Engineer: The target is pyrimidine/purine nucleoside phosphorylase from Sulfurovum sp.: MKQFENVNVELEGNSYFDGAVTSRTVNFPDGSRKTLGFMLPGEYEFGTAAAELMEITSGELDVKLPGSDEWLSIKGGESFNVPADSKFQVKVKRVTDYCCSYL

The starting design is an antibody Fv: VH: QVQLVESGGGVVRPGRSLRLSCAASGFTFSFYPMNWVRQAPGKGLEWVAYINTYGYKKYYRDSVKGRFTISRDDSKNTLYLQMNSLRTEDTAVYYCARLSQMIYDPEIFADRMDVWGLGTTVTVSS VL: DIVMTQSPLSLSVTPGEPASISCRSSQSLLTGKGLYLLDWYLQKPGHSPQLLIYLASYRASGVPDRFSGSGSGTEYTLKISRVEAEDVGVYYCMQTLQIPFTFGQGTKLEIK

Modelled complex:
Amino acid sequence: MKQFENVNVELEGNSYFDGAVTSRTVNFPDGSRKTLGFMLPGEYEFGTAAAELMEITSGELDVKLPGSDEWLSIKGGESFNVPADSKFQVKVKRVTDYCCSYL
Amino acid sequence: QVQLVESGGGVVRPGRSLRLSCAASGFTFSFYPMNWVRQAPGKGLEWVAYINTYGYKKYYRDSVKGRFTISRDDSKNTLYLQMNSLRTEDTAVYYCARLSQMIYDPEIFADRMDVWGLGTTVTVSS
Amino acid sequence: DIVMTQSPLSLSVTPGEPASISCRSSQSLLTGKGLYLLDWYLQKPGHSPQLLIYLASYRASGVPDRFSGSGSGTEYTLKISRVEAEDVGVYYCMQTLQIPFTFGQGTKLEIK
């Protein structure tokens, strides 16, 4: 089982769409941060300030990245990058566990 | 093809009731909040009512509170507007609209009506 | 209620020329992320409204890049860099910052 060690976890989490999408901030000693959460089945659009790496721990979704009309299938153990200052769409097919790194 | 189609409009006298329906197809209806928006003849657009994705949050413009009820039946992919105690000023074309939202962590923003129905006409006259 | 005021209410444009429509809100539409909750809709004659711009400046899917939105605080502008015959109709701004959601009065765009 993978785990983060020696981190600070923020006690107050974030919730979207009445709880369908969640995030929780994890702060690392080097000053970087990640968010952990899950997404229930649904269709969502996300905006980015910083570039992001989305890692899918388990679950399944389709993603439509900026500048593409193509939907990509993403399963547990896979990941995708999103540019800064952009938006992307996601179709979550089953409960999906994720880790987002802010680059 | 994503589509919304309203029905149930008609001509009624003041004080009567009508029930509007909005049939959704081509998308997963249960994933989206919905609005009703109306337009009186020769006039601009006017927001009427909102219902959230789960159906428990409902908002109304003041002039229809207590008279109109928005509801949804996700098993039938249908949005409803029950209009009671109709007045002449309720005369309008009624549109249903799908709301899209964008998550911009940590806040939710950008409720926008990205799909609109064809409209159904309600005329309230004596 | 947030009052949305559009100007002009009517606009006649020669094909190929630019057009500009203003929308003013009675209070700032700014969110905590530096985004402005302002939409633009077009209603073509005999049709339902269609979304053009959201978050003041984001073009909706399928909207030509000759349409652009800008603004901040209480002042917003929709620009059409080169008007075409298909752009005729009534343009509405709308705020979604707070209930009740409110539209501007509309701006009718016509071709000379």
């Amino acid at each position: 089982m993978k785990q983060f060690e020696n981190v600070n976890v923020e006690l107050e989490g974030n919730s979207y769409f009445d709880g369908a999408v969640t995030s929780r901030t994890v702060n690392f000693p080097d000053g970087s941060r990640k968010t952990l959460g899950f997404m229930l089945p649904g269709e969502y659009e996300f905006g980015t300030a910083a570039a992001e790496l989305m890692e899918i721990t388990s679950g399944e979704l389709d993603v439509k990245l900026p500048g593409s009309d193509e939907w990509l299938s993403i399963k547990g153990g896979e990941s995708f990058n999103v540019p800064a200052d952009s938006k992307f769409q996601v179709k979550v097919k089953r409960v999906t566990d994720y880790c987002c790194s802010y680059l | 093809q994503v589509q919304l189609v309203e029905s149930g409009g008609g001509v009624v006298r003041p004080g009567r009731s009508l029930r509007l329906s909005c049939a959704a197809s081509g998308f997963t209806f249960s994933f989206y909040p919905m609005n009703w928006v109306r337009q009186a003849p020769g006039k601009g657009l006017e927001w009427v009512a909102y219902i959230n994705t789960y159906g428990y949050k409902k908002y109304y413009r003041d002039s229809v509170k207590g008279r109109f009820t928005i509801s949804r039946d996700d098993s039938k992919n249908t949005l409803y507007l029950q209009m009671n105690s109709l007045r002449t000023e309720d005369t309008a074309v009624y549109y249903c609209a799908r709301l899209s939202q964008m998550i911009y962590d940590p806040e939710i923003f950008a409720d926008r009506m990205d799909v609109w129905g064809l409209g159904t006409t309600v005329t309230v006259s004596s | 209620d947030i009052v949305m005021t559009q100007s002009p209410l009517s606009l006649s444009v020669t094909p190929g020329e630019p057009a500009s429509i203003s929308c003013r809100s009675s209070q700032s539409l700014l969110t905590g992320k530096g985004l402005y909750l302002l939409d633009w809709y077009l209603q073509k004659p005999g049709h339902s409204p269609q979304l053009l711009i959201y978050l003041a400046s984001y073009r909706a899917s399928g909207v030509p890049d000759r349409f652009s939105g800008s603004g901040s605080g209480t002042e917003y502008t929709l620009k059409i860099s080169r008007v075409e015959a298909e752009d005729v109709g009534v343009y509405y701004c709308m705020q979604t910052l707070q209930i009740p959601f409110t539209f501007g009065q509309g701006t009718k765009l016509e071709i000379k």

How does it sit?

Analyst: CDR-H3 lies along a target strand, where VH I103 forms backbone hydrogen bonds with E45 and G47 and packs against Y16, F17, V21 and F46. VH R112 forms a salt bridge with target E45. CDR-H1 covers target P41 to E43, CDR-H2 meets loop residue D18, and CDR-L2 reaches K87.

Numbering is sequential along each chain, and residues without VH or VL belong to the target. All structures and outcomes here are computed predictions about the interface, not measurements.

Engineer: What does VH Y54W/D105T/P106N do?

Analyst: It is predicted to be neutral, so the start stays. The CDR-H2 tryptophan adds a bond to the D18 backbone and reaches L40, without evident benefit. In CDR-H3, threonine stays peripheral and asparagine keeps proline's backbone bond to Y16.

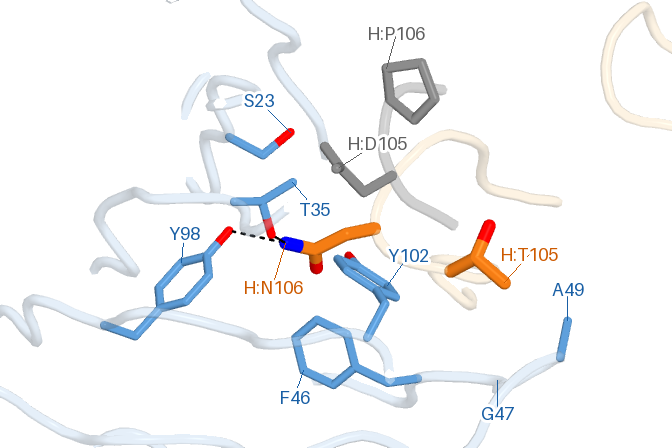
VH P106N/D105T near G47, A49 and Y102, with old side chains in gray overlaid on the new pose, new ones in orange and target residues in blue. Each close-up shows one of several predicted models, with close polar atoms joined by dashes; the description keeps to bonds found in a majority of the models.

Engineer: And VH Y54V/I103L/D105G?

Analyst: This variant is a poorer predicted binder. Valine gives up tyrosine's packing against D18 and leucine loses V21, although glycine gains a backbone bond to G47. Reduced packing may be the cost.

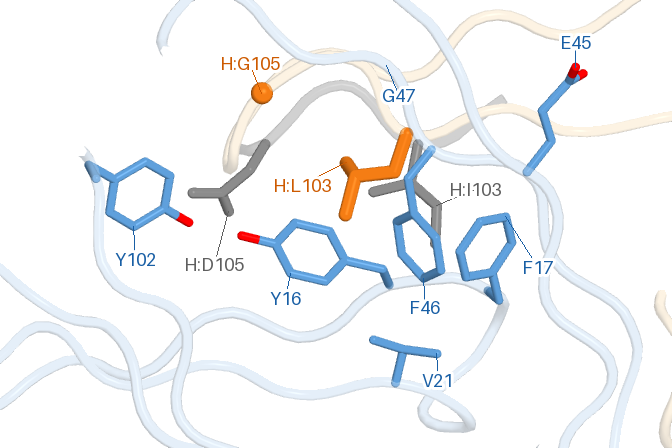
VH I103L/D105G near target Y16, F17, V21 and G47.

Engineer: What about VH Y54R/R112K?

Analyst: It is predicted to be deleterious, though with some doubt. Lysine preserves the E45 salt bridge, but the new arginine only grazes D18 despite their opposite charges.

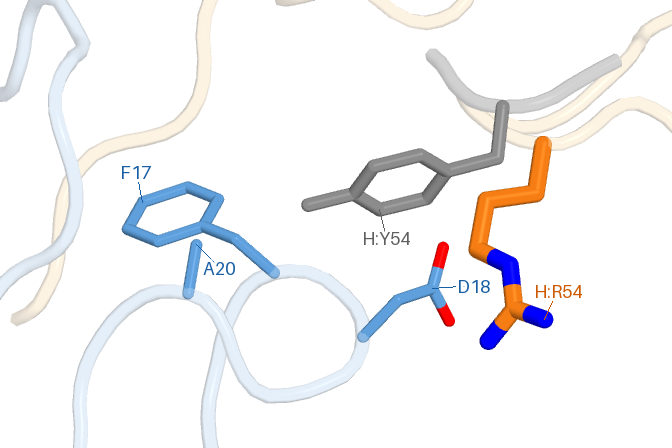
VH Y54R near target F17, D18 and A20.

Engineer: How does VH T28H/D105M/R112N fare?

Analyst: It is expected to hurt badly. Asparagine removes the charge that pairs with E45, a plausible cause, but there is no reliable pose to interpret.

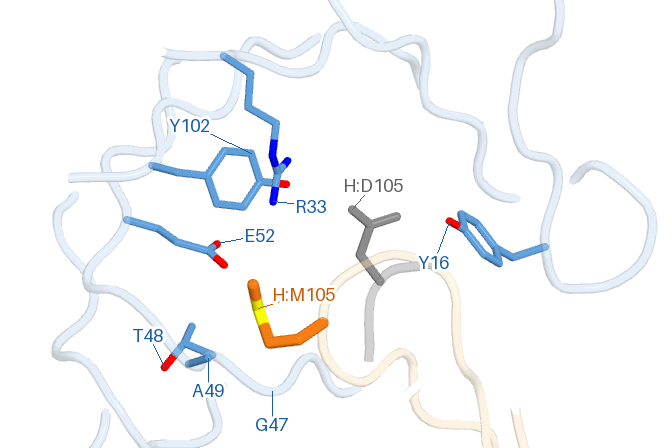
VH D105M near target G47, A49 and Y102.

Engineer: And VH F31R/M102W with VL Y54Q?

Analyst: This is a far poorer predicted binder, also without a trustworthy pose. In the start, VH F31 rests on P41 to E43, VH M102 packs against E45, F46 and K87, and framework residue VL Y54 is peripheral. Which replacement matters is unclear.

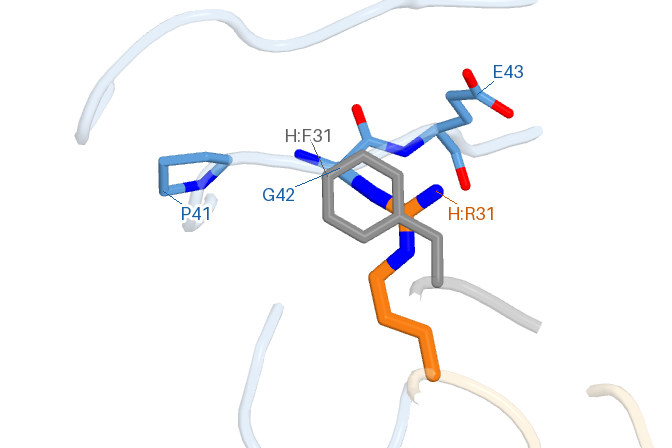
VH F31R near target P41, G42 and E43.

Engineer: What about VH Y56S/I103L with VL Y58D?

Analyst: It is expected to help and becomes the best design so far. In CDR-L2, aspartate turns packing against K87 into a salt bridge. Leucine keeps the strand pairing, while serine drops a faint D18 contact. The charge pair may contribute, but its effect isn't isolated.

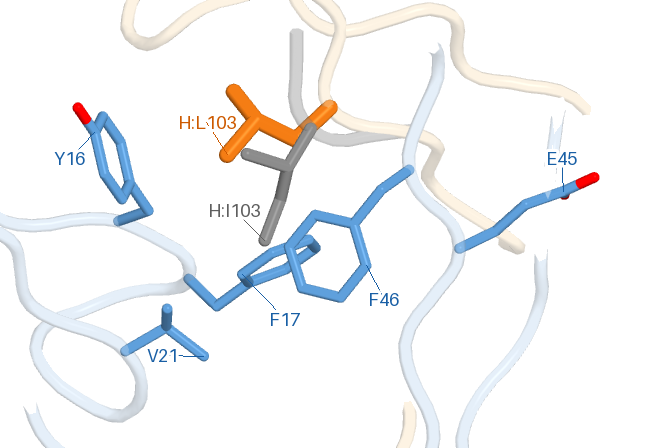
VH I103L among target Y16, F17, V21 and F46.

Engineer: On that background, VH F31L/K57A/E107F?

Analyst: It is predicted to be strongly deleterious. Leucine loses P41, alanine removes a salt bridge to D18, and VH Y32 lets go of E43. The new phenylalanine's packing against N14 apparently cannot compensate.

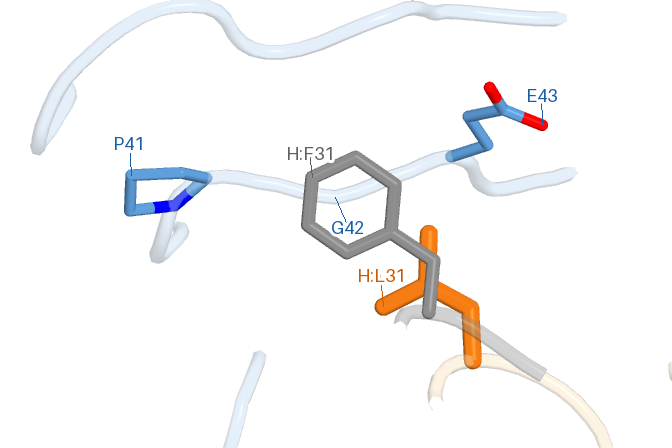
VH F31L beside target P41, G42 and E43.

Engineer: And VH P106D with VL T31V?

Analyst: This is a far better predicted binder, and both replacements carry forward. Where proline only brushes Y16, aspartate bonds to it through the backbone and also hydrogen-bonds to target Y102, despite the like charge of nearby E52. The CDR-L1 position makes no steady contact either way, so the aspartate's bonds are a plausible but unproven explanation.

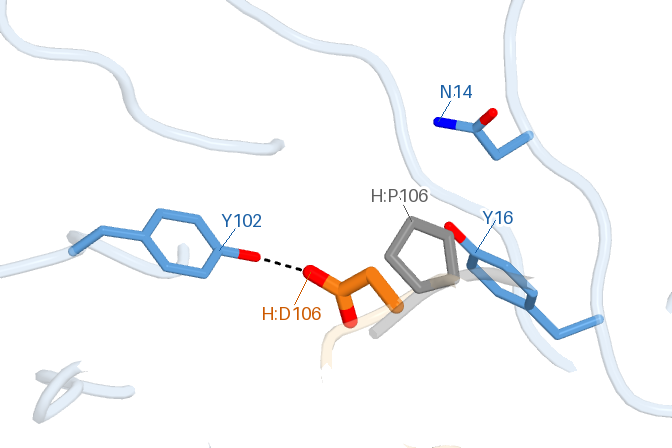
VH P106D near target N14, Y16 and Y102.

Engineer: What does VH T53H/F109A do?

Analyst: It is expected to hurt greatly. Alanine still touches Y16 and F17 but offers much less surface than a ring. With the bulkier histidine, CDR-H2 also loses several D18 contacts while gaining others. Either change could be responsible.

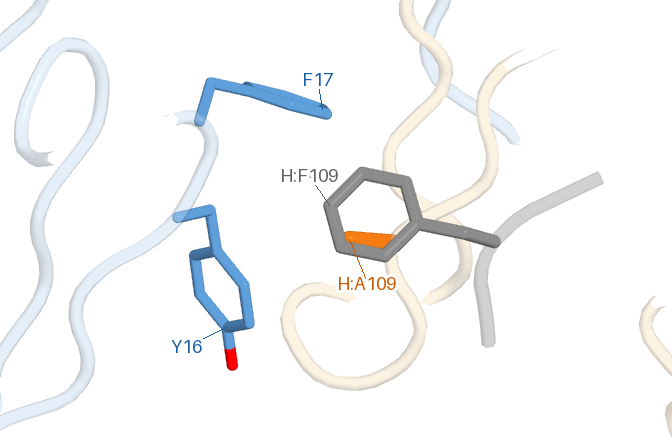
VH F109A beside target Y16 and F17.

Engineer: How about VH F31K with VL D58E?

Analyst: The variant is a much poorer predicted binder. Glutamate retains the K87 salt bridge. Lysine trades the ring's packing for a bond to the P41 backbone, and VH Y32 loses its E43 bond, suggesting this patch prefers a flat, nonpolar partner.

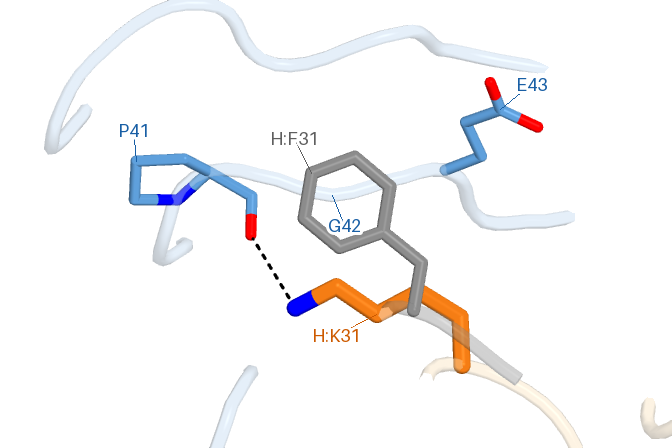
VH F31K beside target P41, G42 and E43.

Engineer: And VH T28Y/Y104I?

Analyst: It is predicted to be deleterious. The CDR-H1 position stays marginal to E43. In CDR-H3, tyrosine spans G47, T48 and A49, whereas isoleucine reaches only G47, so lost coverage is the likely cost.

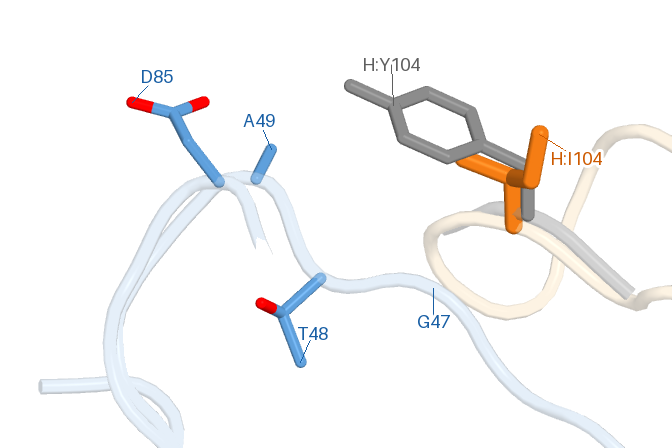
VH Y104I near target G47, T48 and A49.

Engineer: What about VH L103Y with VL Y54D?

Analyst: This pair is expected to hurt severely. Tyrosine keeps the strand pairing and bonds to Y16, but VH D106 loses its bonds to Y16 and Y102. The larger ring may unsettle the loop. The framework aspartate only skims K87.

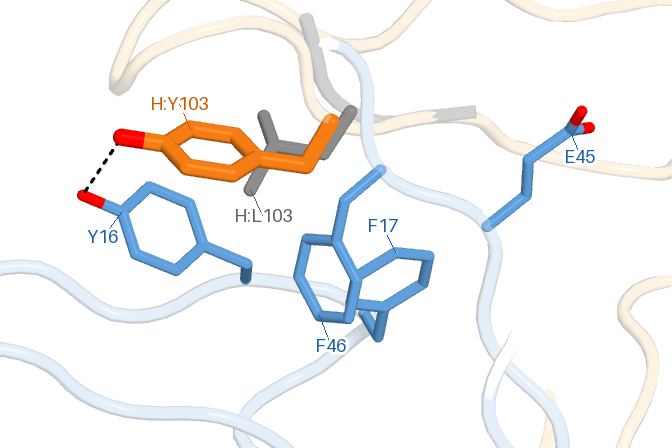
VH L103Y among target Y16, F17 and F46.

Engineer: And VH Y104N with VL D58W?

Analyst: It is a far poorer predicted binder. Asparagine retains only G47 from tyrosine's footprint, tryptophan replaces the K87 salt bridge with packing, and several CDR-H2 contacts with D18 disappear.

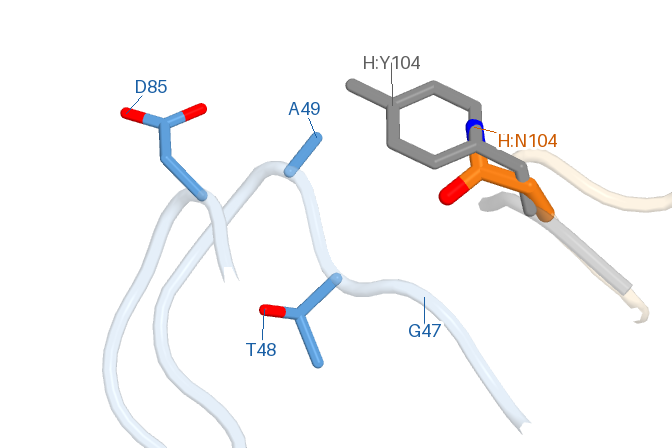
VH Y104N near target G47, T48 and A49.

Engineer: What if VL D58W comes with VH T28N?

Analyst: That is predicted to be neutral and isn't kept. Tryptophan hardly reaches K87, and asparagine, like threonine, hardly reaches E43. The salt bridge thus seems dispensable, which points to VH Y104N as the previous variant's main liability.

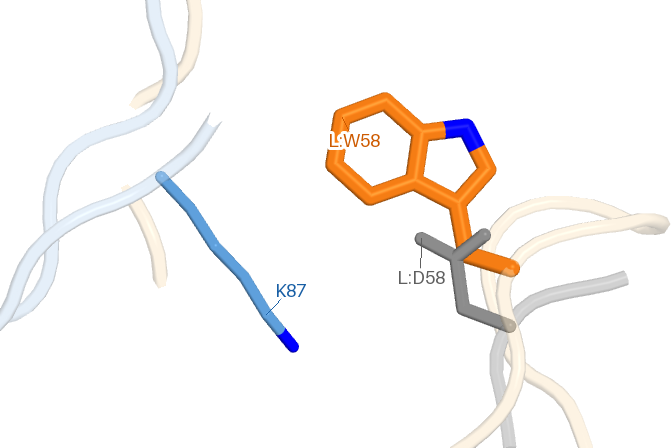
VL D58W beside target K87.

Engineer: How does VH F31N/M102R fare?

Analyst: It is predicted to be highly deleterious. Asparagine gives up the ring's packing, and VH Y32 again loses its E43 bond. Arginine keeps methionine's contacts and pairs with E45, but sits near K87, which may repel it.

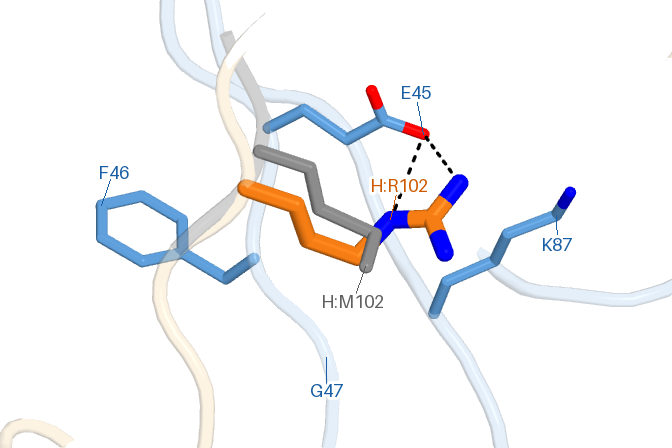
VH M102R near target E45, F46 and K87.

Engineer: And VH T53N/Y54F/F109Y?

Analyst: Little change is expected, so the best design so far stands. Asparagine stays marginal, and phenylalanine keeps the D18 packing while adding A20. Tyrosine gains a bond to the F17 backbone but loses Y16 packing, perhaps an even trade.

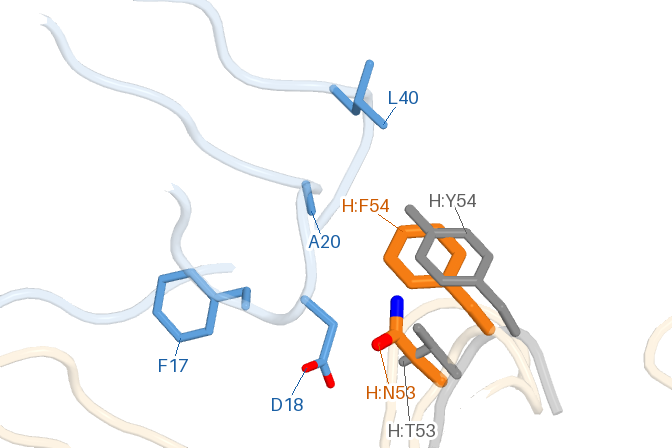
VH Y54F/T53N near target F17, D18 and A20.

Engineer: What about VH Y32K with VL Y54R?

Analyst: It is expected to hurt a great deal. Lysine forms a salt bridge with E43 and arginine with E45, yet tyrosine's packing against E43 goes, as does the bond from VH D106 to target Y102. The contacts don't fully explain so large a loss.

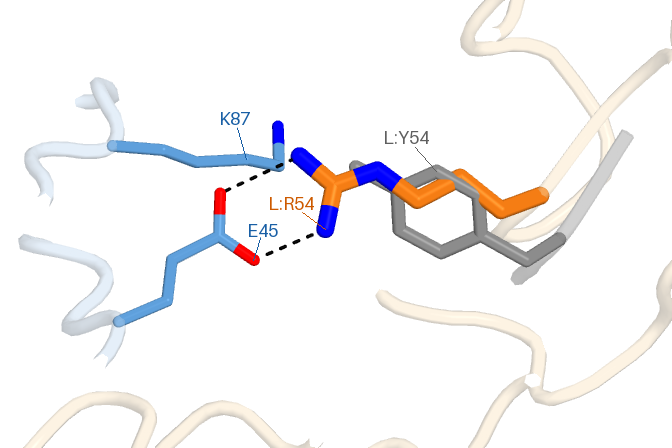
VL Y54R near target E45 and K87.

Engineer: And VH Y54S/F109Y?

Analyst: This is predicted to be beneficial and becomes the best design so far. Serine replaces ring packing with backbone and side-chain hydrogen bonds to D18, and VH T53 joins in, though the VH K57 salt bridge goes. Tyrosine again bonds to the F17 backbone. Since it also appears in a neutral variant, a small polar partner for D18 may be the difference.

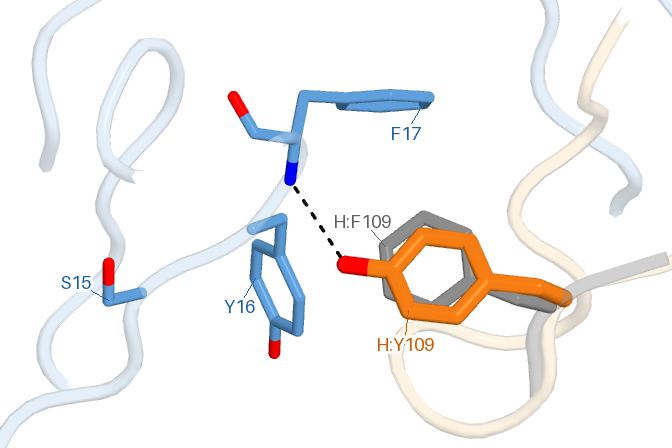
VH F109Y beside target S15, Y16 and F17.

Engineer: How about VH F31T/R112M with VL L55E?

Analyst: That gives a much poorer predicted binder. Methionine loses the E45 salt bridge, threonine loses P41 while bonding to the E43 backbone, and glutamate scarcely meets K87. New contacts from VH T28 to E43 apparently fall short of compensating.

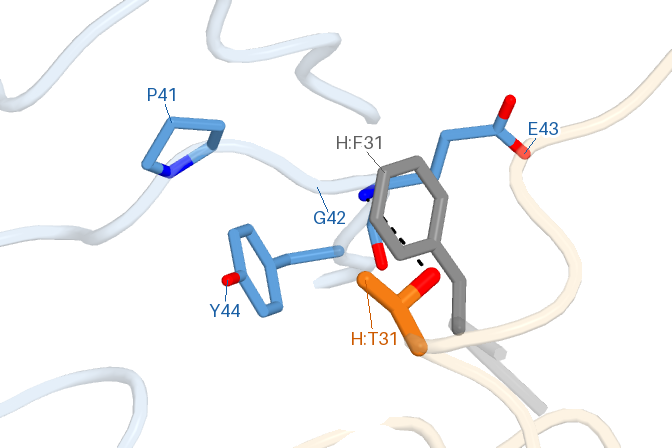
VH F31T near target P41, G42 and E43.

Engineer: Which design is best overall?

Analyst: The one carrying VH Y54S/Y56S/I103L/P106D/F109Y and VL T31V/Y58D, a far better predicted binder than the start, with a confidently modelled interface: VH: QVQLVESGGGVVRPGRSLRLSCAASGFTFSFYPMNWVRQAPGKGLEWVAYINTSGSKKYYRDSVKGRFTISRDDSKNTLYLQMNSLRTEDTAVYYCARLSQMLYDDEIYADRMDVWGLGTTVTVSS VL: DIVMTQSPLSLSVTPGEPASISCRSSQSLLVGKGLYLLDWYLQKPGHSPQLLIYLASDRASGVPDRFSGSGSGTEYTLKISRVEAEDVGVYYCMQTLQIPFTFGQGTKLEIK

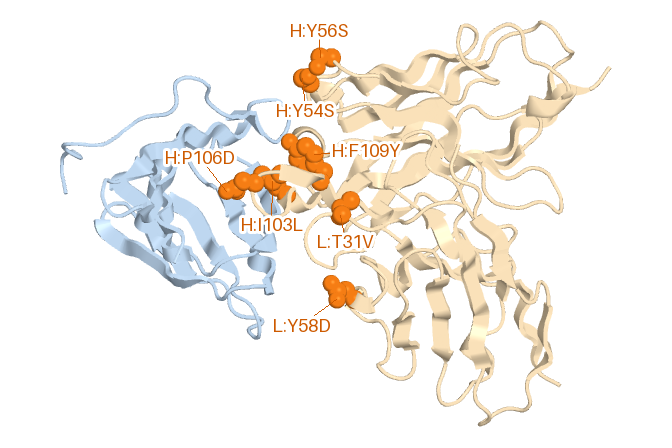
The final complex, with the target pale blue, the binder pale orange and side chains that differ from the start as orange spheres.

Engineer: What does this target want from a binder?

Analyst: The replacements come in groups, so single-position preferences are inferences. The predictions favor a CDR-H3 backbone paired with target E45 and G47, with leucine or isoleucine at VH 103 against Y16, F17 and F46, flanked by methionine at VH 102 and tyrosine at VH 104. They also favor aspartate at VH 106 toward target Y102, a ring at VH 109 against F17, and arginine at VH 112 for E45.

Around that core, they favor aromatic VH F31 and VH Y32 over P41 to E43, and small hydrogen-bonding CDR-H2 residues around D18. Aspartate at VL 58 suits K87, though tryptophan appears tolerated. They disfavor removing the rings at VH 31, 32, 104 or 109, enlarging VH 102 or 103, replacing VL Y54, and neutralizing VH 112, even where new salt bridges or hydrogen bonds appear in exchange.